The surface that the binder covers consists of two exposed strand edges, with a few adjoining loop residues, on a gamma-butyrobetaine hydroxylase-like N-terminal domain-containing protein from Betaproteobacteria. The binder is a minibinder of 69 residues. All structures and binding effects described here are computational predictions rather than measurements.

Target sequence: MTNEKVEDIPSEIVVNQKQSCLEFLFSQGNNRTLSFEFLRVHSPSAEVVGHGKGQEVVQVGKKDVKIVKLEHIGNYGVKPKFSDDHNTGIYSWSYLSWLLDNKDLLWDKYLKKLEDIGASRIKDELQPNLKNTDGEFKKK

Starting binder sequence: QFLIKFPDVEEDGDTVTIILFALSDDDDDDDDAYYYFMLRIEKDDDGNTIYTLFASKDGEDWILLDEYQ

This is the structural model for those sequences.
Amino acid sequence: MTNEKVEDIPSEIVVNQKQSCLEFLFSQGNNRTLSFEFLRVHSPSAEVVGHGKGQEVVQVGKKDVKIVKLEHIGNYGVKPKFSDDHNTGIYSWSYLSWLLDNKDLLWDKYLKKLEDIGASRIKDELQPNLKNTDGEFKKK
Amino acid sequence: QFLIKFPDVEEDGDTVTIILFALSDDDDDDDDAYYYFMLRIEKDDDGNTIYTLFASKDGEDWILLDEYQ
């Protein structure tokens, strides 16, 4: 417990299916949001972050993803299930706070990664062949 | 017509699971659908967690669905 700060655990979580976002009410009465897409592409799951440095997997085609199930895990965090069947990411309260504090930077970095590999946020668009990312990249 | 129905709540120790059904591709025509689900988390005086689930069609008027401790 030394040097550990008390996490700000939201008192309300709204699943907003109309705007496709989660809304969090924190202790100062501040209401903050993360879109379903943002959450999905920044999932802390090993499937997304990989098992080592440089093994992160850029998530593509997630613009219209929905949250279809949400587990609240006491003082630890939440575990959403997305409409693309991704359900392996457990978002701790500290991770959620970090995402919220860095939302704009992380979004810009994500868009840049998509641009660099020629990928799209839209599910039905042509996406690069990710099996070839180790051998040849599409140069842009 | 495909609607978001009232969510099911599963209780397993300290875990509360909200199961939401996604709307069909025709969700803008259904005034009876609930599009907003709020989980409220409170502590009582003994430190027990109280979960309350609400739903709303417009994000302003909320109905109580369930309460769990």

In the starting design, the binder's second strand pairs with one edge, where binder Val16, Ile18 and Leu20 form backbone hydrogen bonds with target His72, Leu70 and Val68. Its third strand follows the other edge, pairing binder Tyr35, Phe37, Leu39 and Ile41 with target Gln17, Val15, Ile13 and Ser11. Each round applies one or more edits to the best binder so far, called the running best, and compares the result with it.

Round 1 makes Ile41→Val, and the running best is predicted to remain the better binder. Both residues pair with the backbone of target Ser11 and rest against target His72. Valine is one carbon smaller and may fill the space less well, but the contacts themselves do not explain the decline. The edit is dropped.

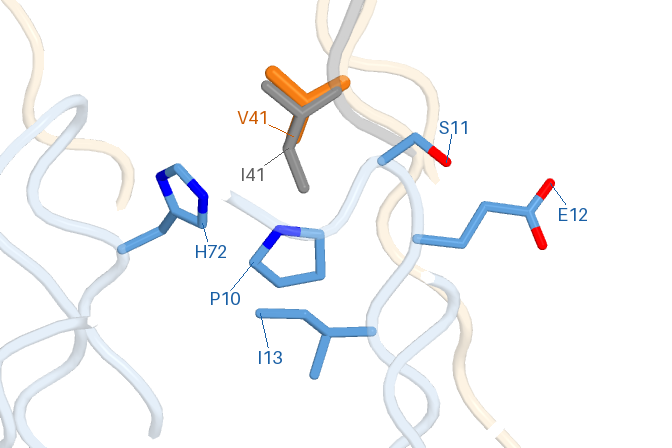
Ile41→Val near target Ser11, Glu12 and His72, with the old side chain in gray, the new one in orange and target residues in blue. Here and below, any dashes link polar atoms that lie close in one sampled model; only those that persist from model to model count as bonds in the text.

Introducing Ile19→Phe, Tyr35→Phe and Tyr36→Glu in round 2 sharply lowers the predicted affinity. Beforehand, binder Ile19 lies against target Lys69, both tyrosines touch target Lys18, and Tyr36 also covers target Asn16. Afterwards, the binder cannot be placed reliably on the target. Losing the broad aromatic face at position 36 is a possible cause, but no edit can be singled out, and all are discarded.

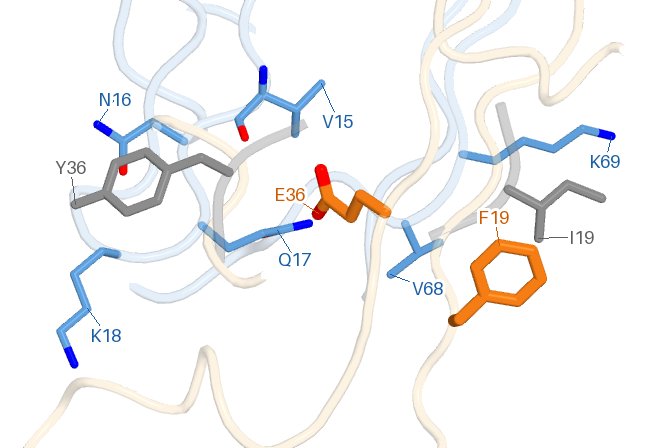
Ile19→Phe and Tyr36→Glu, with the variant laid onto the earlier pose beside target Asn16, Lys18 and Lys69.

Modelled binding after Lys5→Asn, Val16→Ile and Ile19→Thr, in round 3, is better than that of the running best. Position 5 has no lasting target contact in either form. Ile16 keeps the backbone bond to target His72, Thr19 still touches target Lys69, and binder Leu20 gains packing against target Ile67. Threonine retains the β-branching that suits a strand while offering a more polar neighbor to lysine, which may help, although its contribution is not isolated. All three edits are carried forward.

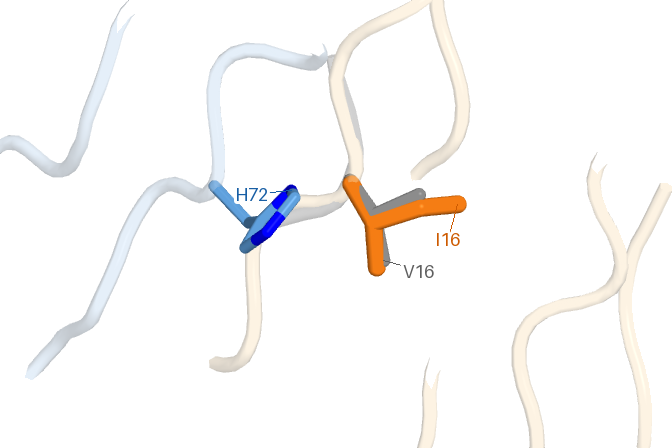
Val16→Ile beside target His72.

In round 4, Asp29→Tyr is expected to make little difference to binding. The loop aspartate has no persistent partner on the target, whereas the tyrosine reaches target Lys18. Binder Tyr35 loses its own packing on that lysine, so one ring may simply take over from another. Asp29 stays.

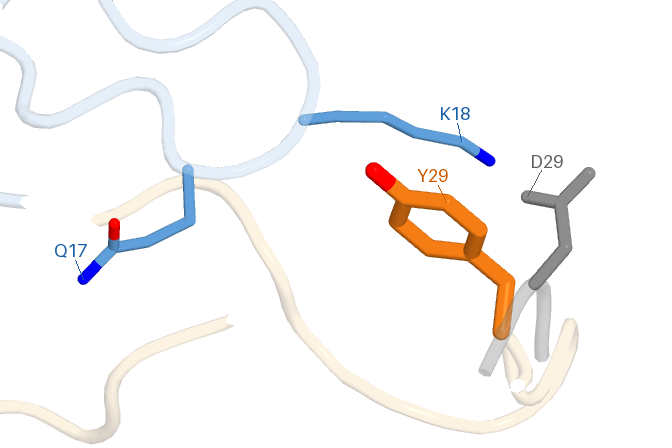
Asp29→Tyr with target Gln17 and Lys18.

Round 5 returns to Ile41→Val, and in its presence computed binding appears essentially unaffected. The contacts with target Ser11 and His72 persist, and binder Tyr36 picks up target Val14. The contrast with round 1 suggests that the cost of valine depends on the rest of the binder. The running best is unchanged.

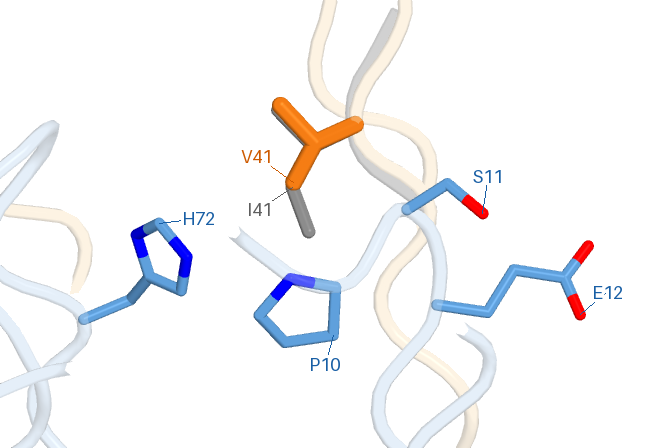
Ile41→Val among target Pro10, Ser11, Glu12 and His72.

For Phe2→Tyr, in round 6, the predicted effect on binding is neutral. Neither ring holds a steady contact with the target from this loop, so the added hydroxyl has no evident partner there. The edit is not retained.

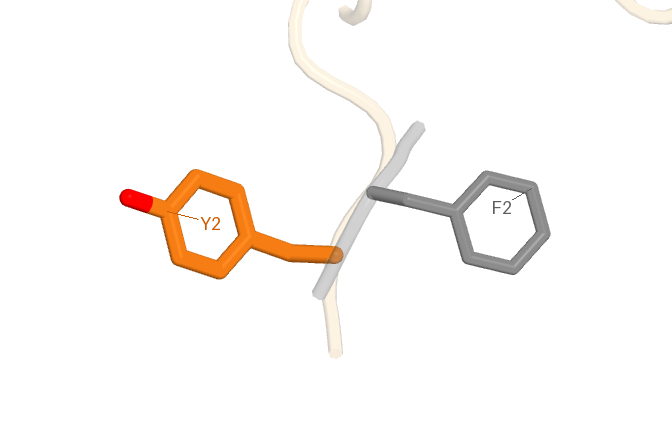
Phe2→Tyr, with the old binder laid onto the new pose and no target residue near enough to draw.

If Leu20→Val, Tyr36→Asp and Leu39→Tyr go ahead, as in round 7, the running best is predicted to be by far the better binder. Leu20 nestles against target Val15, Ile67 and Val68 and pairs with the Val68 backbone, while the shorter valine only grazes target Lys69 and Leu70. Asp36 keeps target Asn16 and bonds to the backbone of target Gln17 but gives up Lys18, and binder Tyr35 loses its hold on both Gln17 and Lys18.

There are gains as well. Tyr39 adds packing on target Ile13 and Leu70 and a hydrogen bond to target His72, and binder Tyr34 reaches Gln17. These apparently cannot offset the disruption around positions 20, 35 and 36, though the edits are not tested separately. None is kept.

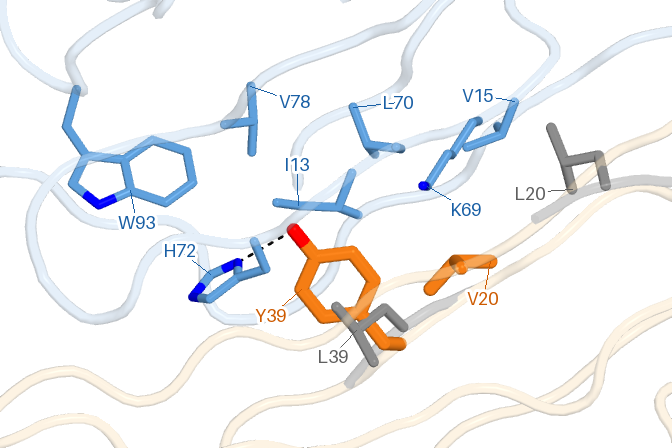
Leu39→Tyr and Leu20→Val with target Ile13, Val15, Lys69, Leu70 and His72.

Introducing Ile16→Arg, Arg40→Asn and Ile41→Val in round 8 lowers the computed affinity. The backbone bond at position 16 moves from target His72 to Gly74, which binder Asp14 releases. Asn40, short and uncharged, cannot reproduce the salt bridge between Arg40 and target Glu12, and Val41 leans on target Ser11 instead of His72. Binder Thr17 and Leu20 also lose target Lys69 and Ile67, respectively. Either the altered pairing or the missing charge could be responsible, and the set is rejected.

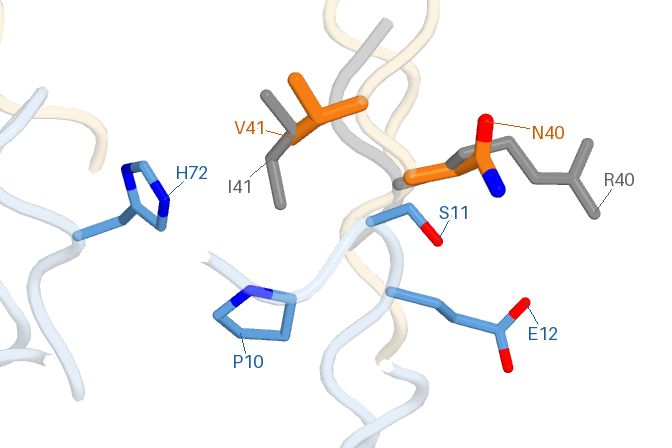
Ile41→Val and Arg40→Asn beside target Ser11, Glu12 and His72.

In round 9, Arg40→Trp is expected to impair binding severely. Arginine lies along target Glu12 and complements its negative charge, whereas the tryptophan variant has no dependable bound arrangement. Together with round 8, this single edit suggests that the site favors a long, positively charged side chain, for which bulk is no substitute. Arg40 remains.

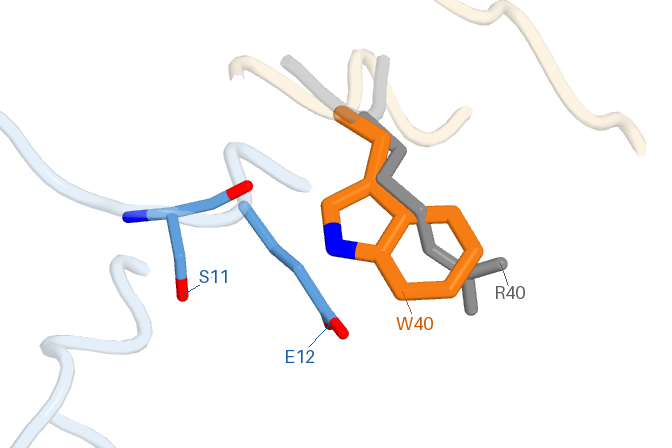
Arg40→Trp with target Ser11 and Glu12.

With Leu20→Thr, Tyr35→Trp and Tyr36→Trp present in round 10, modelled binding appears diminished. Thr20 still pairs with and touches target Val68 but no longer reaches target Val15 or Ile67. Trp35 bonds to target Gln17 through its own backbone and loses target Lys18. Trp36 spreads across target Asn16, Gln17 and Lys18, while binder Tyr34 gains target Gln17, Lys66 and Val68. As in round 7, a shorter residue at position 20 sacrifices hydrophobic packing, a plausible but unproven cause. The edits are set aside.

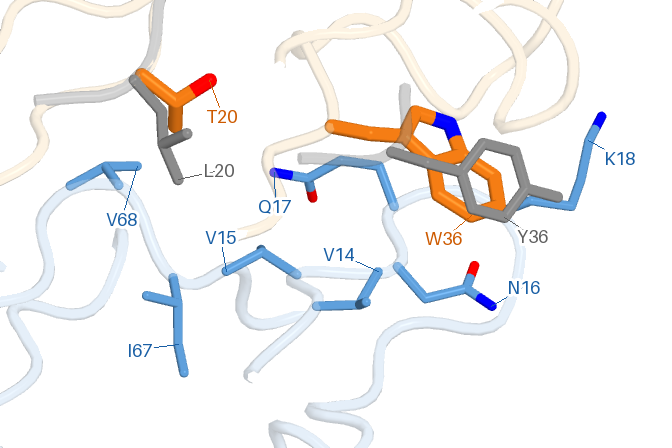
Tyr36→Trp and Leu20→Thr near target Val15, Asn16, Gln17, Lys18, Ile67 and Val68.

The computed effect of Met38→Lys, in round 11, is about nil. Lysine preserves methionine's packing on target Glu12 and Val14 and adds a salt bridge to Glu12. Elsewhere, the backbone of binder Asp28 bonds to target Lys18, and binder Leu20 loses target Ile67. The new charge pair may yield little because binder Arg40 already engages that glutamate. Methionine is kept in this round.

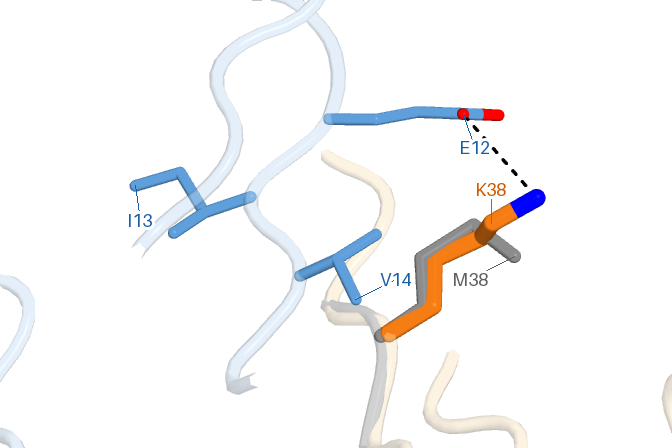
Met38→Lys against target Glu12, Ile13 and Val14.

If Asp27→Glu is made, as in round 12, the variant is predicted to roughly match the running best. The edit lengthens a loop side chain without changing its charge, and neither form settles against the target. It is not adopted.

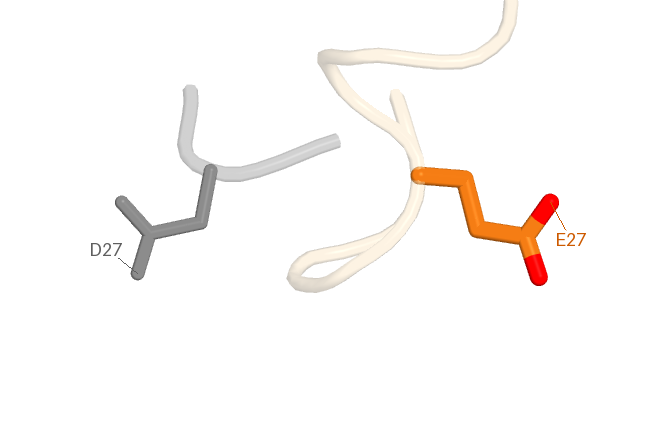
Asp27→Glu, with the old binder laid onto the new pose and no target residue within drawing range.

Introducing Leu23→Val in round 13 leaves the predicted affinity about where it is. Leucine touches target Gln17 from a loop, valine has no regular contact, and binder Leu20 again loses target Ile67. These contacts therefore seem to contribute little in this design. Leu23 stays.

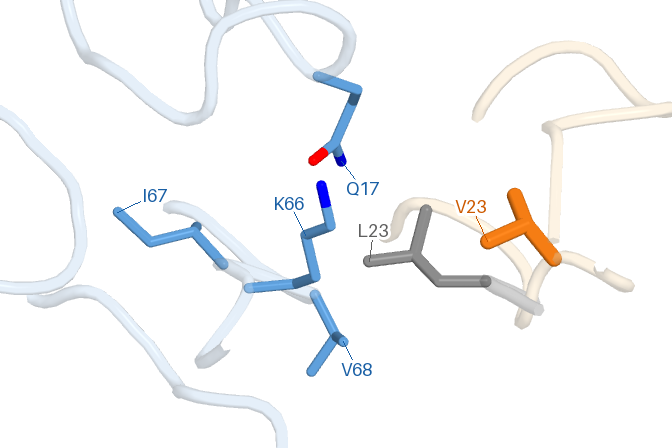
Leu23→Val near target Gln17, Lys66, Ile67 and Val68.

Computed binding after Trp62→Phe, in round 14, is on par with that of the running best. The smaller ring gives up tryptophan's contact with target Val14, and binder Leu20 parts from target Ile67. Binder Met38 still covers Val14, which may be why the loss is tolerated. The tryptophan is retained.

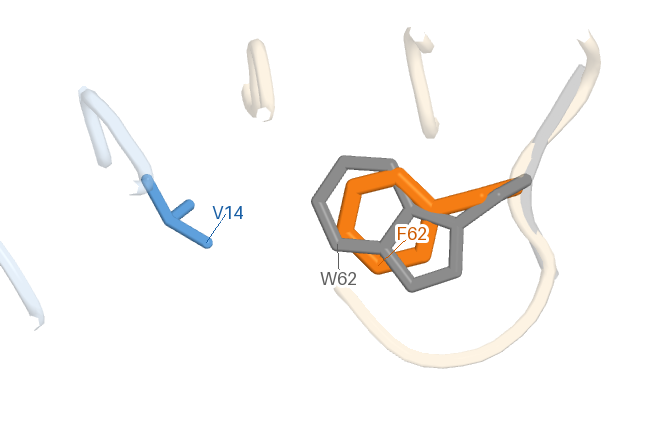
Trp62→Phe beside target Val14.

In round 15, Ile41→Leu makes no appreciable difference to predicted binding. Leucine maintains the backbone bond to target Ser11 and the packing on target His72, while binder Tyr36 gains target Val14 and binder Tyr51 loses His72. The position appears to accept more than one aliphatic shape. The running best stands.

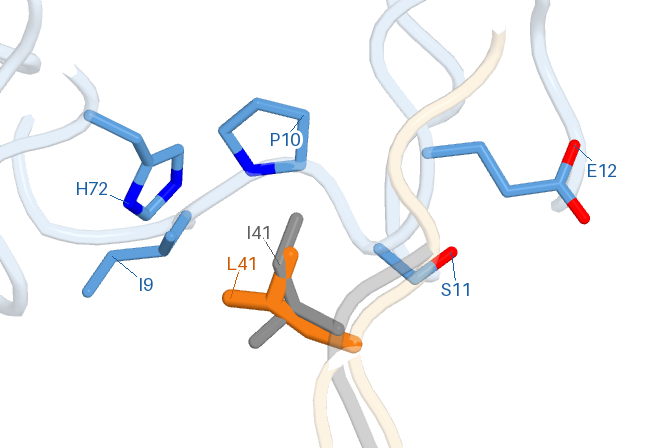
Ile41→Leu among target Ile9, Pro10, Ser11, Glu12 and His72.

In the presence of Phe2→Tyr, Ala22→Asn, Met38→Lys and Ile41→Val, in round 16, modelled binding appears enhanced. Tyr2 has no steady target contact, and Asn22 just brushes target Gln17 where alanine has no stable partner. Lys38 again adds a salt bridge to target Glu12 while covering Val14, and Val41 keeps target Ser11 and His72. The salt bridge is the clearest new interaction, yet the edits at positions 2, 38 and 41 are each neutral alone on this same background, and Ala22→Asn is not tested by itself. The gain could come from the asparagine or from the combination. All four edits enter the running best.

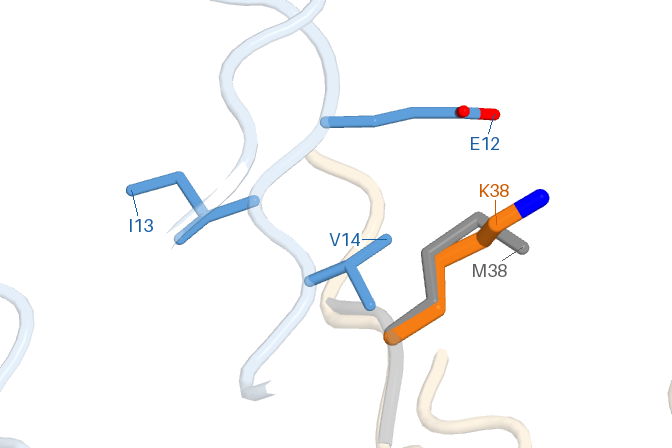
Met38→Lys with target Glu12, Ile13 and Val14.

For Phe21→Tyr, in round 17, the predicted effect on binding is favorable. Neither residue makes sustained contact with the target, so direct interactions do not account for the result. Nearby binder Leu23 does gain packing on target Lys66, which suggests that the hydroxyl may influence how the loop sits. Tyr21 is carried forward.

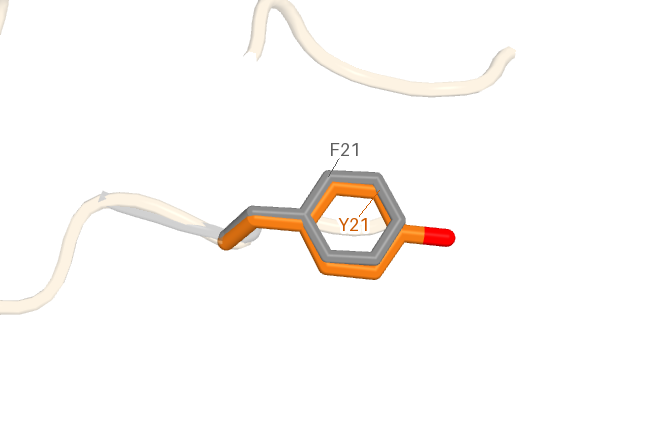
Phe21→Tyr, with no target residue close enough to be shown.

If Tyr51→Ile goes ahead, as in round 18, the running best is expected to be the better binder. Tyr51 reaches from the fourth strand to both press against and hydrogen-bond with target His72. Isoleucine, shorter and without a hydroxyl, scarcely meets that ring. Binder Thr15, Leu23 and Ser24 lose target Glu71, Lys66 and Lys18, respectively, although binder Asp14 gains packing on target Gly74. The histidine seems to be best served by tyrosine's reach and polar tip, and Tyr51 is kept.

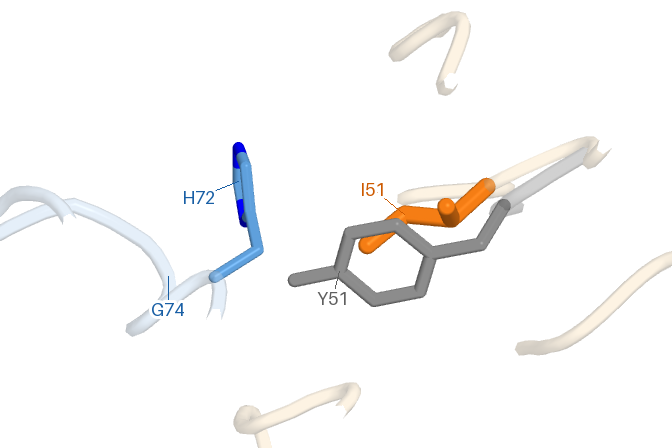
Tyr51→Ile beside target His72 and Gly74.

Introducing Thr19→Asn in round 19 lowers the predicted affinity. Both side chains touch target Lys69, but binder Thr15 loses target Glu71, and binder Leu23 loses target Lys66 and Val68. Asparagine favors strands less than β-branched threonine or isoleucine does, so it may loosen this strand and the loop that follows. The edit is dropped.

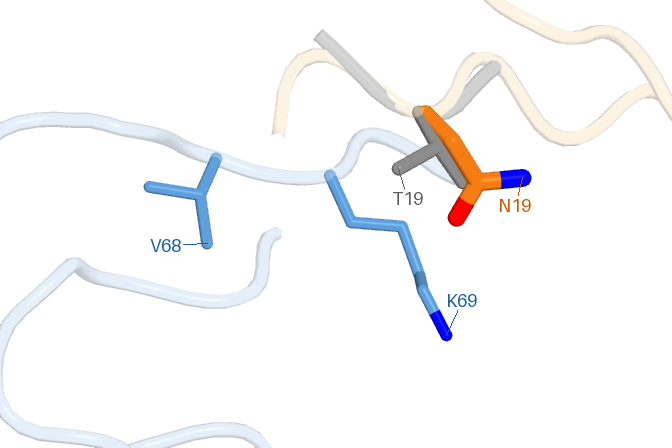
Thr19→Asn with target Val68 and Lys69.

The overall best is the design from round 17, which is predicted to bind far better than the start and has a confidently modelled interface. It carries Phe2→Tyr, Lys5→Asn, Val16→Ile, Ile19→Thr, Phe21→Tyr, Ala22→Asn, Met38→Lys and Ile41→Val.

Final binder sequence: QYLINFPDVEEDGDTITITLYNLSDDDDDDDDAYYYFKLRVEKDDDGNTIYTLFASKDGEDWILLDEYQ

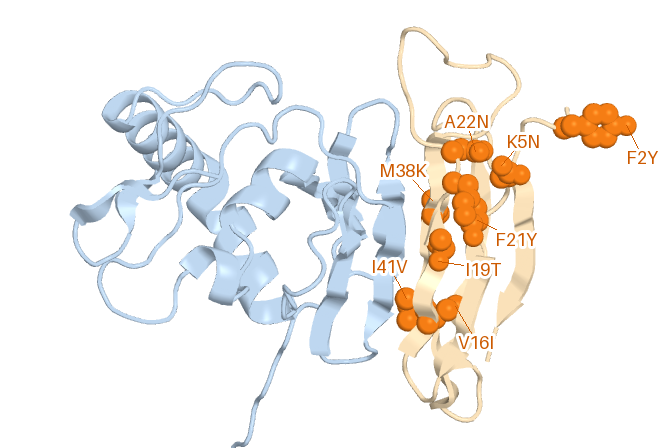
The whole final complex, with the target in pale blue, the binder in pale orange and side chains that differ from the start as orange spheres.

For this target, the predictions favor a binder that pairs its backbone with both strand edges, through positions 16, 18 and 20 on one side and 35, 37, 39 and 41 on the other. Along the first edge, they favor β-branched residues at 16 and 19, leucine at 20 to span target Val15 and Val68, and tyrosine at 51 to meet target His72. Tyrosine at 21 helps too, apparently indirectly. Along the second, they favor arginine at 40 against target Glu12, accept lysine or methionine at 38 and several aliphatic residues at 41, and retain tyrosines at 35 and 36 beside target Lys18.

The clearest changes to avoid are tryptophan at 40, isoleucine at 51 and asparagine at 19, each of which weakens predicted binding alone. Shortening Leu20, replacing Tyr35 or Tyr36, and placing arginine at 16 or tyrosine at 39 also warrant caution, although that evidence comes only from combined edits. In these predictions, extra aromatic contacts do not rescue a design that gives up part of its strand pairing or hydrophobic packing.